Designing a nanobody against an HPt domain-containing protein

The target is an HPt domain-containing protein from Gammaproteobacteria, and the sequence used here may be just one domain of it. The site is a helical surface where leucine and isoleucine side chains lie among polar and charged ones.

Target sequence: MRTFDLTAALGDRANQPEISRLLVAQLMTSNNEDTRKLRRAQEREQTQELNELAHRLAGMASLIHAHAVERACHQLEIACGESSVRKLADAVDDLVTALGELQCELHDWMTMTAPQGTAKS

The binder is a nanobody (VHH) of 120 residues, starting as: QVQLQESGGGLVQAGGSLRLSCAASGRTDNIKIMAWFRQTPGKEREFVAAIYLASGATLYADSVKGRLTISRGNAKNTVSLQMNVLKPDDTAVYYCAALDISDKSVDVYWGQGTQVTVSS

The predicted pose of the binder on its target:
């Protein structure tokens, strides 16, 4: 079972494999930056920032059918509406874990779809 | 809606240089990536180079590494492709592309292309 679907986001444009590769590379970069932003906002107790990040990430996750990330985003949004530091920290940890798993799968996809003539190592 | 306009194409002798530019206009707030592709008659478009506008990180096709350089231009949402040590095989129509990525959609825009011809 795939953890994401590029055709959901790109439709027929996924027929250009280089366009898919550009999207995947952007997602990998954005995930790294968003992980750092999530940890910073958590450390600074910026609940509004955490909620905004969760909302944007849920949208991205929905576009590519990254369901585990989407579920974790919704749980973080719920936790942001509750006054529990422990629940908020747990929700951030769960989202970062889901992003990490998505990151690994995106990286594997990039490796498996490398352009013709590219030698591994 | 985004529109892309390429410029800088033309005729150049082998070993020469050209600099292509592409400017994006319209609703450009969510453009994250700008890229160059090229196409010769009878073949599919070939990826050349891309730049991630926020970070400046770049990607290149193996066939052009070291000879072609993509960079952000002086104007917002403008990129250029510096093409050095040009070969007849670099002859193609060069297309600019922009990836508009938001939490609601991914859209890909293409320019009309600019012809680059490298003579021996």
């Amino acid at each position: 079972m795939r953890t994401f679907d590029l055709t959901a986001a790109l439709g027929d444009r996924a027929n250009q494999p280089e366009i898919s590769r550009l999207l995947v590379a952007q997602l990998m970069t954005s995930n790294n930056e968003d992980t750092r932003k999530l940890r910073r906002a958590q450390e600074r107790e910026q609940t509004q920032e955490l909620n905004e990040l969760a909302h944007r990430l849920a949208g991205m996750a929905s576009l590519i059918h990254a369901h585990a990330v989407e579920r974790a985003c919704h749980q973080l949004e719920i936790a942001c509406g509750e006054s529990s530091v422990r629940k908020l920290a747990d929700a951030v940890d769960d989202l970062v874990t889901a992003l990490g798993e998505l990151q690994c799968e995106l990286h594997d996809w990039m490796t498996m779809t490398a352009p013709q003539g590219t030698a591994k190592s | 809606q985004v529109q892309l306009q390429e410029s800088g194409g033309g005729l150049v002798q082998a070993g020469g240089s050209l600099r292509l530019s592409c400017a994006a206009s319209g609703r450009t707030d969510n453009i994250k990536i700008m890229a160059w592709f090229r196409q010769t008659p009878g073949k599919e478009r070939e990826f050349v180079a891309a730049i991630y506008l926020a970070s400046g990180a770049t990607l290149y096709a193996d066939s052009v590494k070291g000879r072609l350089t993509i960079s952000r231009g002086n104007a917002k949402n403008t990129v250029s492709l510096q093409m050095n040590v040009l070969k007849p095989d670099d002859t193609a129509v060069y297309y600019c592309a922009a990836l508009d990525i938001s939490d609601k959609s991914v859209d890909v825009y293409w320019g009309q292309g600019t012809q680059v011809t490298v003579s021996s």

All structures and outcomes described here are computed predictions, and none comes from an experiment. Residues are numbered sequentially along each chain, not by an antibody scheme. Each design is built on and compared with the parent sequence, meaning the best one so far.

At the start, the binder's Ile33, Ala50 and Leu99 gather around target Leu22, while its Tyr52 rests on target Ala25 and Gln26. CDR3 also reaches target Leu10, Arg13, Ile19 and Leu23, among others, and the framework meets target Glu18 and Ile19.

1. What happens when I33S in CDR1, Y52F and A57N in CDR2, and V108L in CDR3 arrive together? The combination is expected to help. Ile33 lay against target Leu22, whereas the small, polar Ser33 hydrogen-bonds to target Gln26. Phe52 covers target Ala25 and Gln26 as the tyrosine did, and position 57 has no lasting contact before or after. Leu108 stays on target Ile19 and now meets target Arg13 through a backbone hydrogen bond. Elsewhere, binder Leu99 takes over target Leu23 and Gln26 from binder Ile101, binder Phe47 gains a backbone hydrogen bond to target Glu18, and binder Ala50 leaves target Leu22. The new hydrogen bonds may contribute, but no single mutation can take the credit. All four enter the parent sequence.

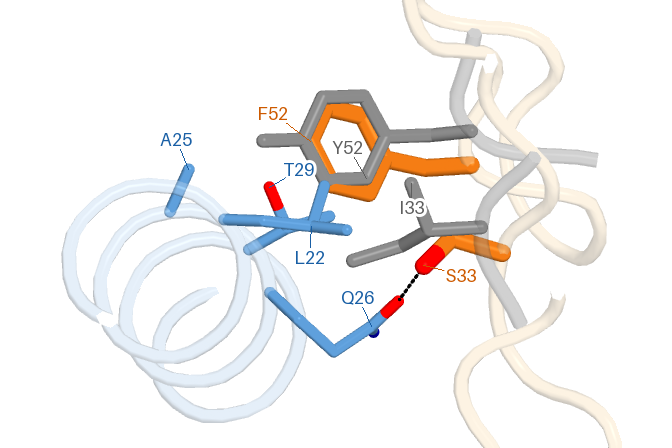
Y52F and I33S are shown with target Leu22, Ala25, Gln26 and Thr29, with old side chains in gray, new ones in orange and target residues in blue. In every panel, a dashed line is a polar contact in that particular model; the text counts only contacts that most of the models share.

2. Does it matter if D103Y puts an aromatic ring in place of an acid in CDR3? It is expected to make little difference. Asp103 only grazes target Gly59 and Leu63, and tyrosine does no more despite its size. The ring apparently finds no surface to settle on, and the parent sequence keeps its aspartate.

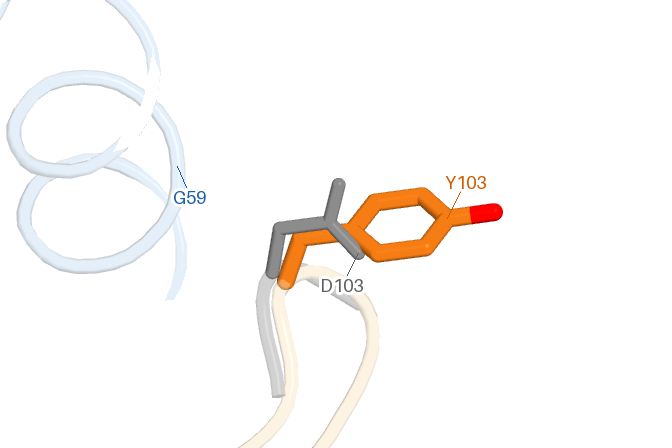
D103Y is shown near target Gly59.

3. What about A35L, which enlarges a small side chain in CDR1? This is expected to hurt badly. Ala35 just brushes target Leu22, and leucine does pack against it, but the binder shifts its pose. Binder Ala50 and Phe52 also move onto Leu22, while the hydrogen bonds from binder Ser33 to target Gln26 and from binder Phe47 to target Glu18 disappear. The extra bulk probably acts as a wedge, adding nonpolar contact at the expense of the overall fit. Ala35 stays.

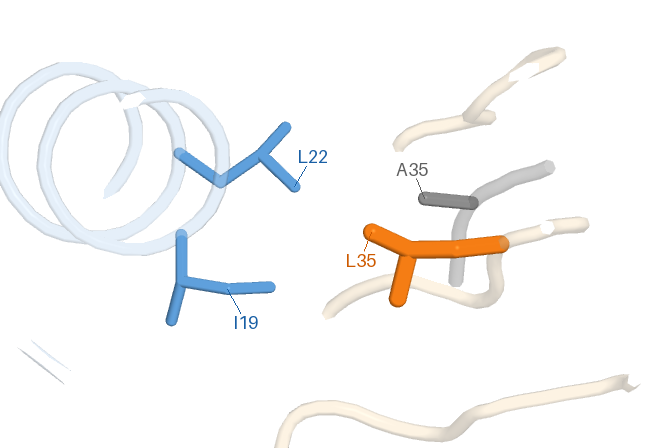
A35L is shown with target Ile19 and Leu22.

4. How does the design fare with S55Q, a longer polar residue in CDR2? The mutation is expected to help. Ser55 hardly reaches target Thr29 and Glu33, but glutamine lies against Thr29, and the binder's Phe52 now touches that threonine too. The likely reason is reach: glutamine can span the gap while keeping a polar tip suited to this polar stretch of helix. Gln55 is carried forward.

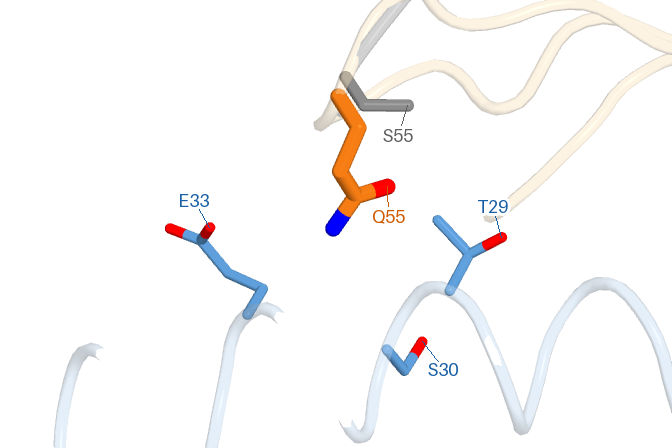
S55Q is shown with target Thr29, Ser30 and Glu33.

5. What if all three loops change at once, with S33Y in CDR1, L59H in CDR2, and S102V and V106W in CDR3? Together they are expected to hurt severely, and the binder can no longer be placed reliably on the target. In the parent sequence, Ser33 hydrogen-bonds to target Gln26 and Val106 sits against target Ala9 and Leu23. Binder Leu59 and Ser102 only skim target Ala25 and Leu63, respectively. Large rings at 33 and 106 could crowd places that suit small side chains, though the blame cannot be divided among the mutations. None is kept.

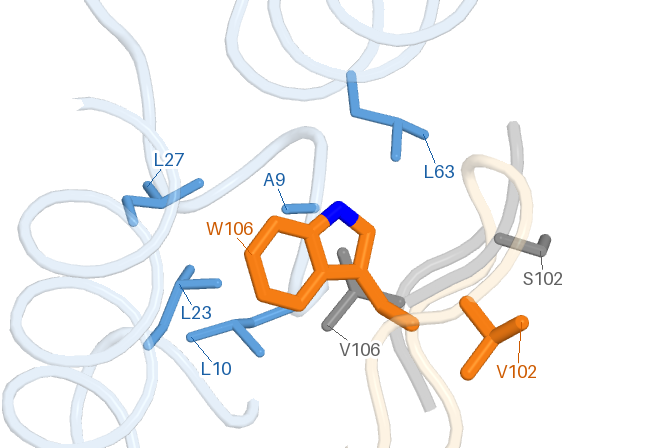
V106W and S102V are shown with target Ala9, Leu10, Leu23, Leu27 and Leu63.

6. What does a positive charge do in CDR1, in the form of M34R? No real change is expected. Neither methionine nor arginine keeps up any contact with the target, although the neighbouring binder Ser33 does. Adjacent residues often point in opposite directions, so belonging to a binding loop need not mean facing the target. The parent sequence retains Met34.

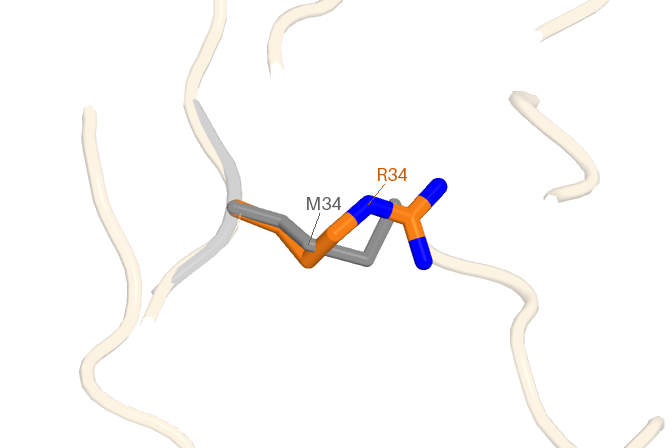
M34R is shown with no target residue close enough to be drawn.

7. And what does arginine do in CDR3, as S105R? Here it is expected to help. Ser105 lightly touches target Leu63, while Arg105 has no steady partner at all, so its own contacts do not explain the gain. The differences lie elsewhere in the binder: Gln55 forms a hydrogen bond to target Glu33, Ile101 returns to target Leu23, and Val106 reaches target Ile19. In exchange, Leu99 leaves target Leu23, Val106 leaves target Ala9, and Trp110 leaves target Ile19. The effect may be indirect, through a small change in how the loop sits. Arg105 joins the parent sequence.

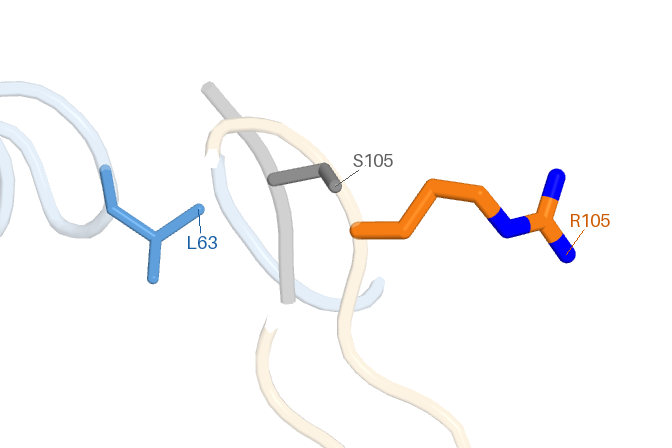
S105R is shown near target Leu63.

8. Next door in CDR3, what comes of K104R? This design is expected to bind about as well as the parent sequence. Both side chains are long and positively charged, and both make only glancing contact with target Leu63. With charge and contact unchanged, there seems to be little for the target to tell apart, and Lys104 remains.

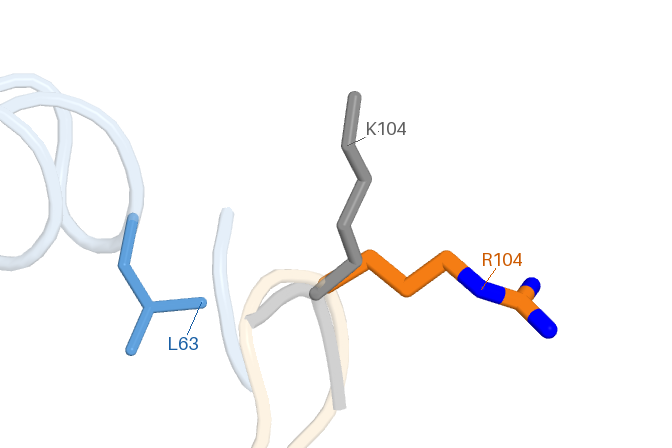
K104R is shown near target Leu63.

9. How does CDR3 respond to D103V, which swaps the acid for a small hydrophobic residue? Valine is expected to hurt a great deal. Like aspartate, it scarcely meets target Leu63, so the local contacts offer no explanation. Farther off, binder Gln55 loses its hydrogen bond to target Glu33, and binder Ile101 and Val106 lose target Leu23 and Ile19, respectively. Loss of charge alone is an unlikely cause, since tyrosine was tolerated here, albeit in an earlier parent sequence. Perhaps valine, which branches close to the backbone, favors a different loop shape. Asp103 is kept.

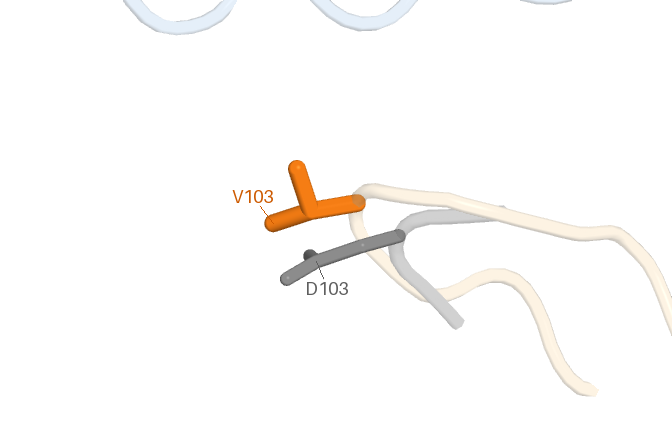
D103V is shown with no target residue near enough to be drawn.

10. What follows from F52L, an aliphatic side chain for an aromatic one in CDR2? The swap is expected to hurt greatly. Phe52 spreads across target Ala25, Gln26 and Thr29, and leucine holds on to Gln26 and Thr29 but misses Ala25. Binder Ser33 also loses its hydrogen bond to target Gln26, and CDR3 gives up some packing on target Glu18 and Ile19. Since tyrosine also covered Ala25, a broad, flat ring appears to suit this part of the helix in a way that hydrophobicity alone does not. Phe52 stays.

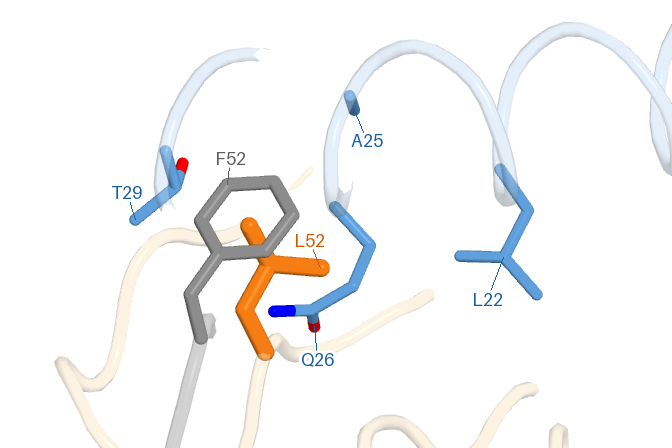
F52L is shown with target Leu22, Ala25, Gln26 and Thr29.

11. Where do F52Y and Q55W in CDR2, joined by D103E and L108W in CDR3, leave the design? They are expected to hurt heavily, and no dependable binding pose emerges. Tyr52 was accommodated in the starting design, and Asp103 has little direct contact. Gln55, however, hydrogen-bonds to target Glu33, and Leu108 fits against target Glu18 and Ile19. Tryptophan may be too large for either place, but that is an inference from a design in which no mutation is isolated. The parent sequence is unchanged.

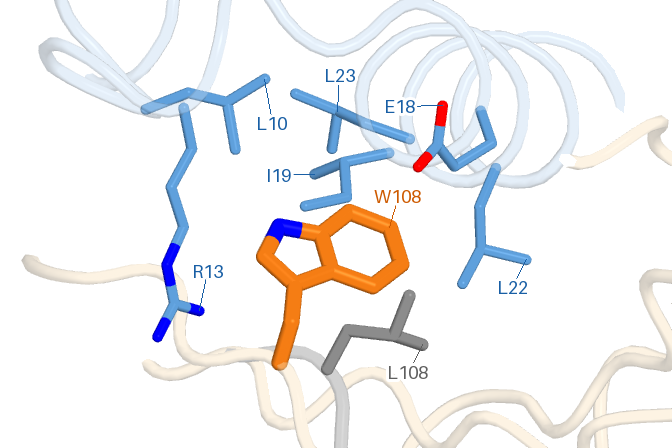
L108W is shown with target Leu10, Arg13, Glu18, Ile19, Leu22 and Leu23.

12. What is the effect of V106T, which trades a methyl group for a hydroxyl in CDR3? Small as it is, the mutation is expected to hurt sharply. Val106 nestles among target Leu10, Ile19, Leu23 and Leu63, with a backbone hydrogen bond to target Arg13. Threonine packs only on target Ala9 and Leu10 and lacks that bond, and binder Ile101 comes off target Leu23. Because valine and threonine have nearly the same shape, polarity is the probable cause: a hydroxyl is costly to bury among nonpolar side chains. Val106 is retained.

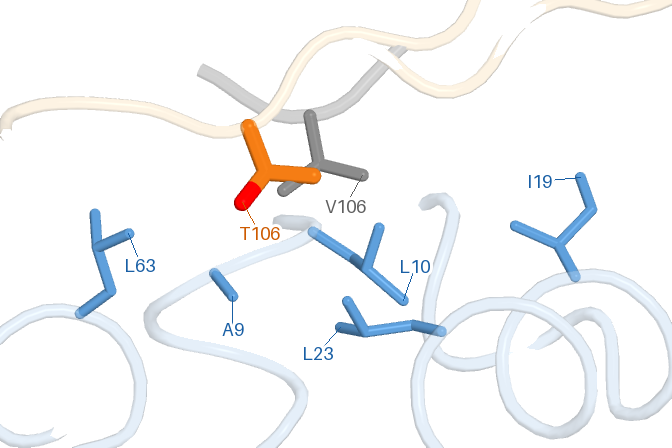
V106T is shown with target Ala9, Leu10, Ile19, Leu23 and Leu63.

13. How about A50L in CDR2 along with D103K, V106I and L108Q in CDR3? This set is expected to hurt badly, leaving the binder's position too uncertain to read new contacts. In the parent sequence, Ala50 and Asp103 merely brush target Leu22 and Leu63, respectively, while Val106 and Leu108 both lean on target Ile19. Added bulk at 50 or 106, reversed charge at 103 and a polar amide at 108 are all plausible causes, and this design cannot separate them. All are dropped.

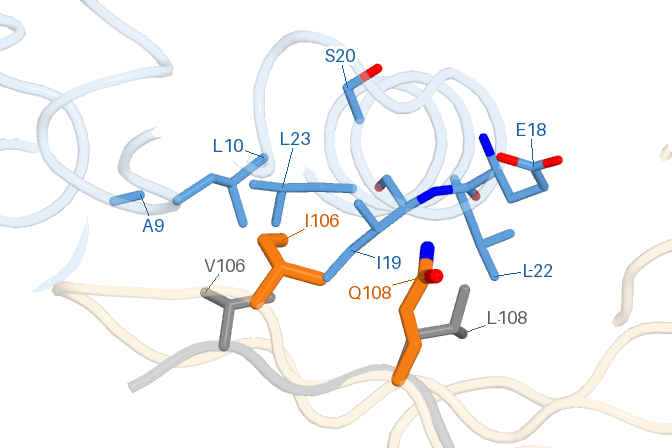
V106I and L108Q are laid onto the earlier design's pose, with target Ala9, Leu10, Glu18, Ile19, Ser20, Leu22 and Leu23.

14. What happens when D107N turns a CDR3 acid into its amide? It is expected to hurt, though less than the threonine next door did. Asp107 forms a salt bridge with target Arg13, which the neutral asparagine hardly touches. The flanking binder residues loosen too, with Val106 leaving target Ile19 and Leu108 leaving target Glu18, and new packing elsewhere does not make up for it. As the two side chains are alike in size, the negative charge is probably what counts. Asp107 stays.

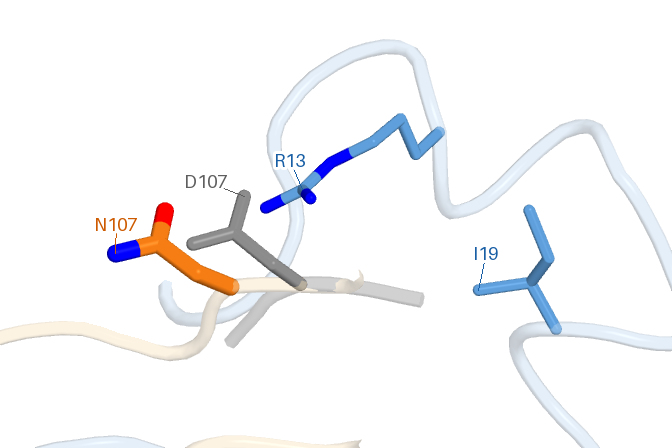
D107N is shown with target Arg13 and Ile19.

15. What does I101F, a larger hydrophobic residue in CDR3, do to the design? The ring is expected to hurt a great deal. Ile101 rests on target Leu23, whereas phenylalanine reaches to target Leu27, Met60 and Leu63, and the pose moves. Binder Val106 loses target Ile19 and Leu23, and binder Gln55 loses its hydrogen bond to target Glu33. As with A35L, the larger residue seems to find its own contacts by displacing more useful ones. Ile101 is kept.

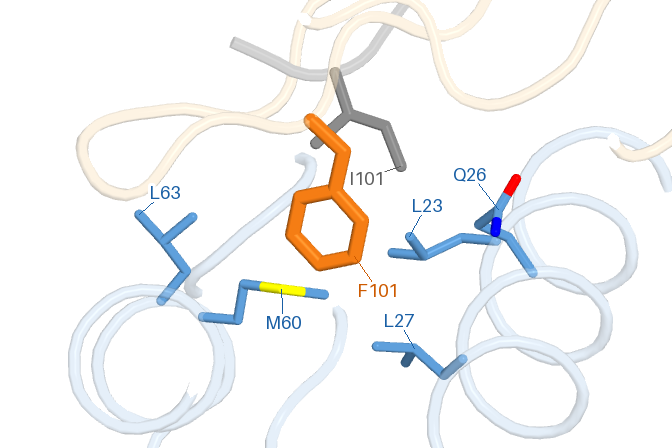
I101F is shown with target Leu23, Gln26, Leu27, Met60 and Leu63.

The best design overall is the seventh, which carries I33S, Y52F, S55Q, A57N, S105R and V108L. It is predicted to bind far better than the starting nanobody, and its interface is modelled with confidence.

Final sequence: QVQLQESGGGLVQAGGSLRLSCAASGRTDNIKSMAWFRQTPGKEREFVAAIFLAQGNTLYADSVKGRLTISRGNAKNTVSLQMNVLKPDDTAVYYCAALDISDKRVDLYWGQGTQVTVSS

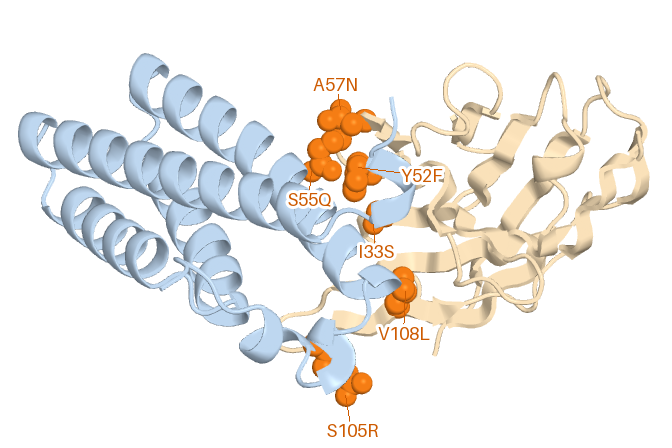
The whole final complex is shown with the target in pale blue, the binder in pale orange and the side chains that differ from the start as orange spheres.

So what does this target want from a binder? The predictions favor aliphatic side chains of modest size on its hydrophobic patch: Val106 among target Leu10, Ile19, Leu23 and Leu63, Ile101 on target Leu23, Leu99 and a small Ala35 on target Leu22, and Leu108 on target Glu18 and Ile19. Farther along the helix, they favor an aromatic ring at binder position 52, lying across target Ala25, Gln26 and Thr29. Polar partners surround this core, with Ser33 for target Gln26, Gln55 for target Glu33 and a negatively charged Asp107 for target Arg13. The binder's Arg105 is favored as well, apparently for indirect reasons.

In the binder, the predictions argue against extra bulk at 35 or 101, a polar group at 106, loss of the ring at 52 or the charge at 107, and valine at 103, even though that position hardly meets the target. On the whole, they favor added contact when it leaves the existing fit intact.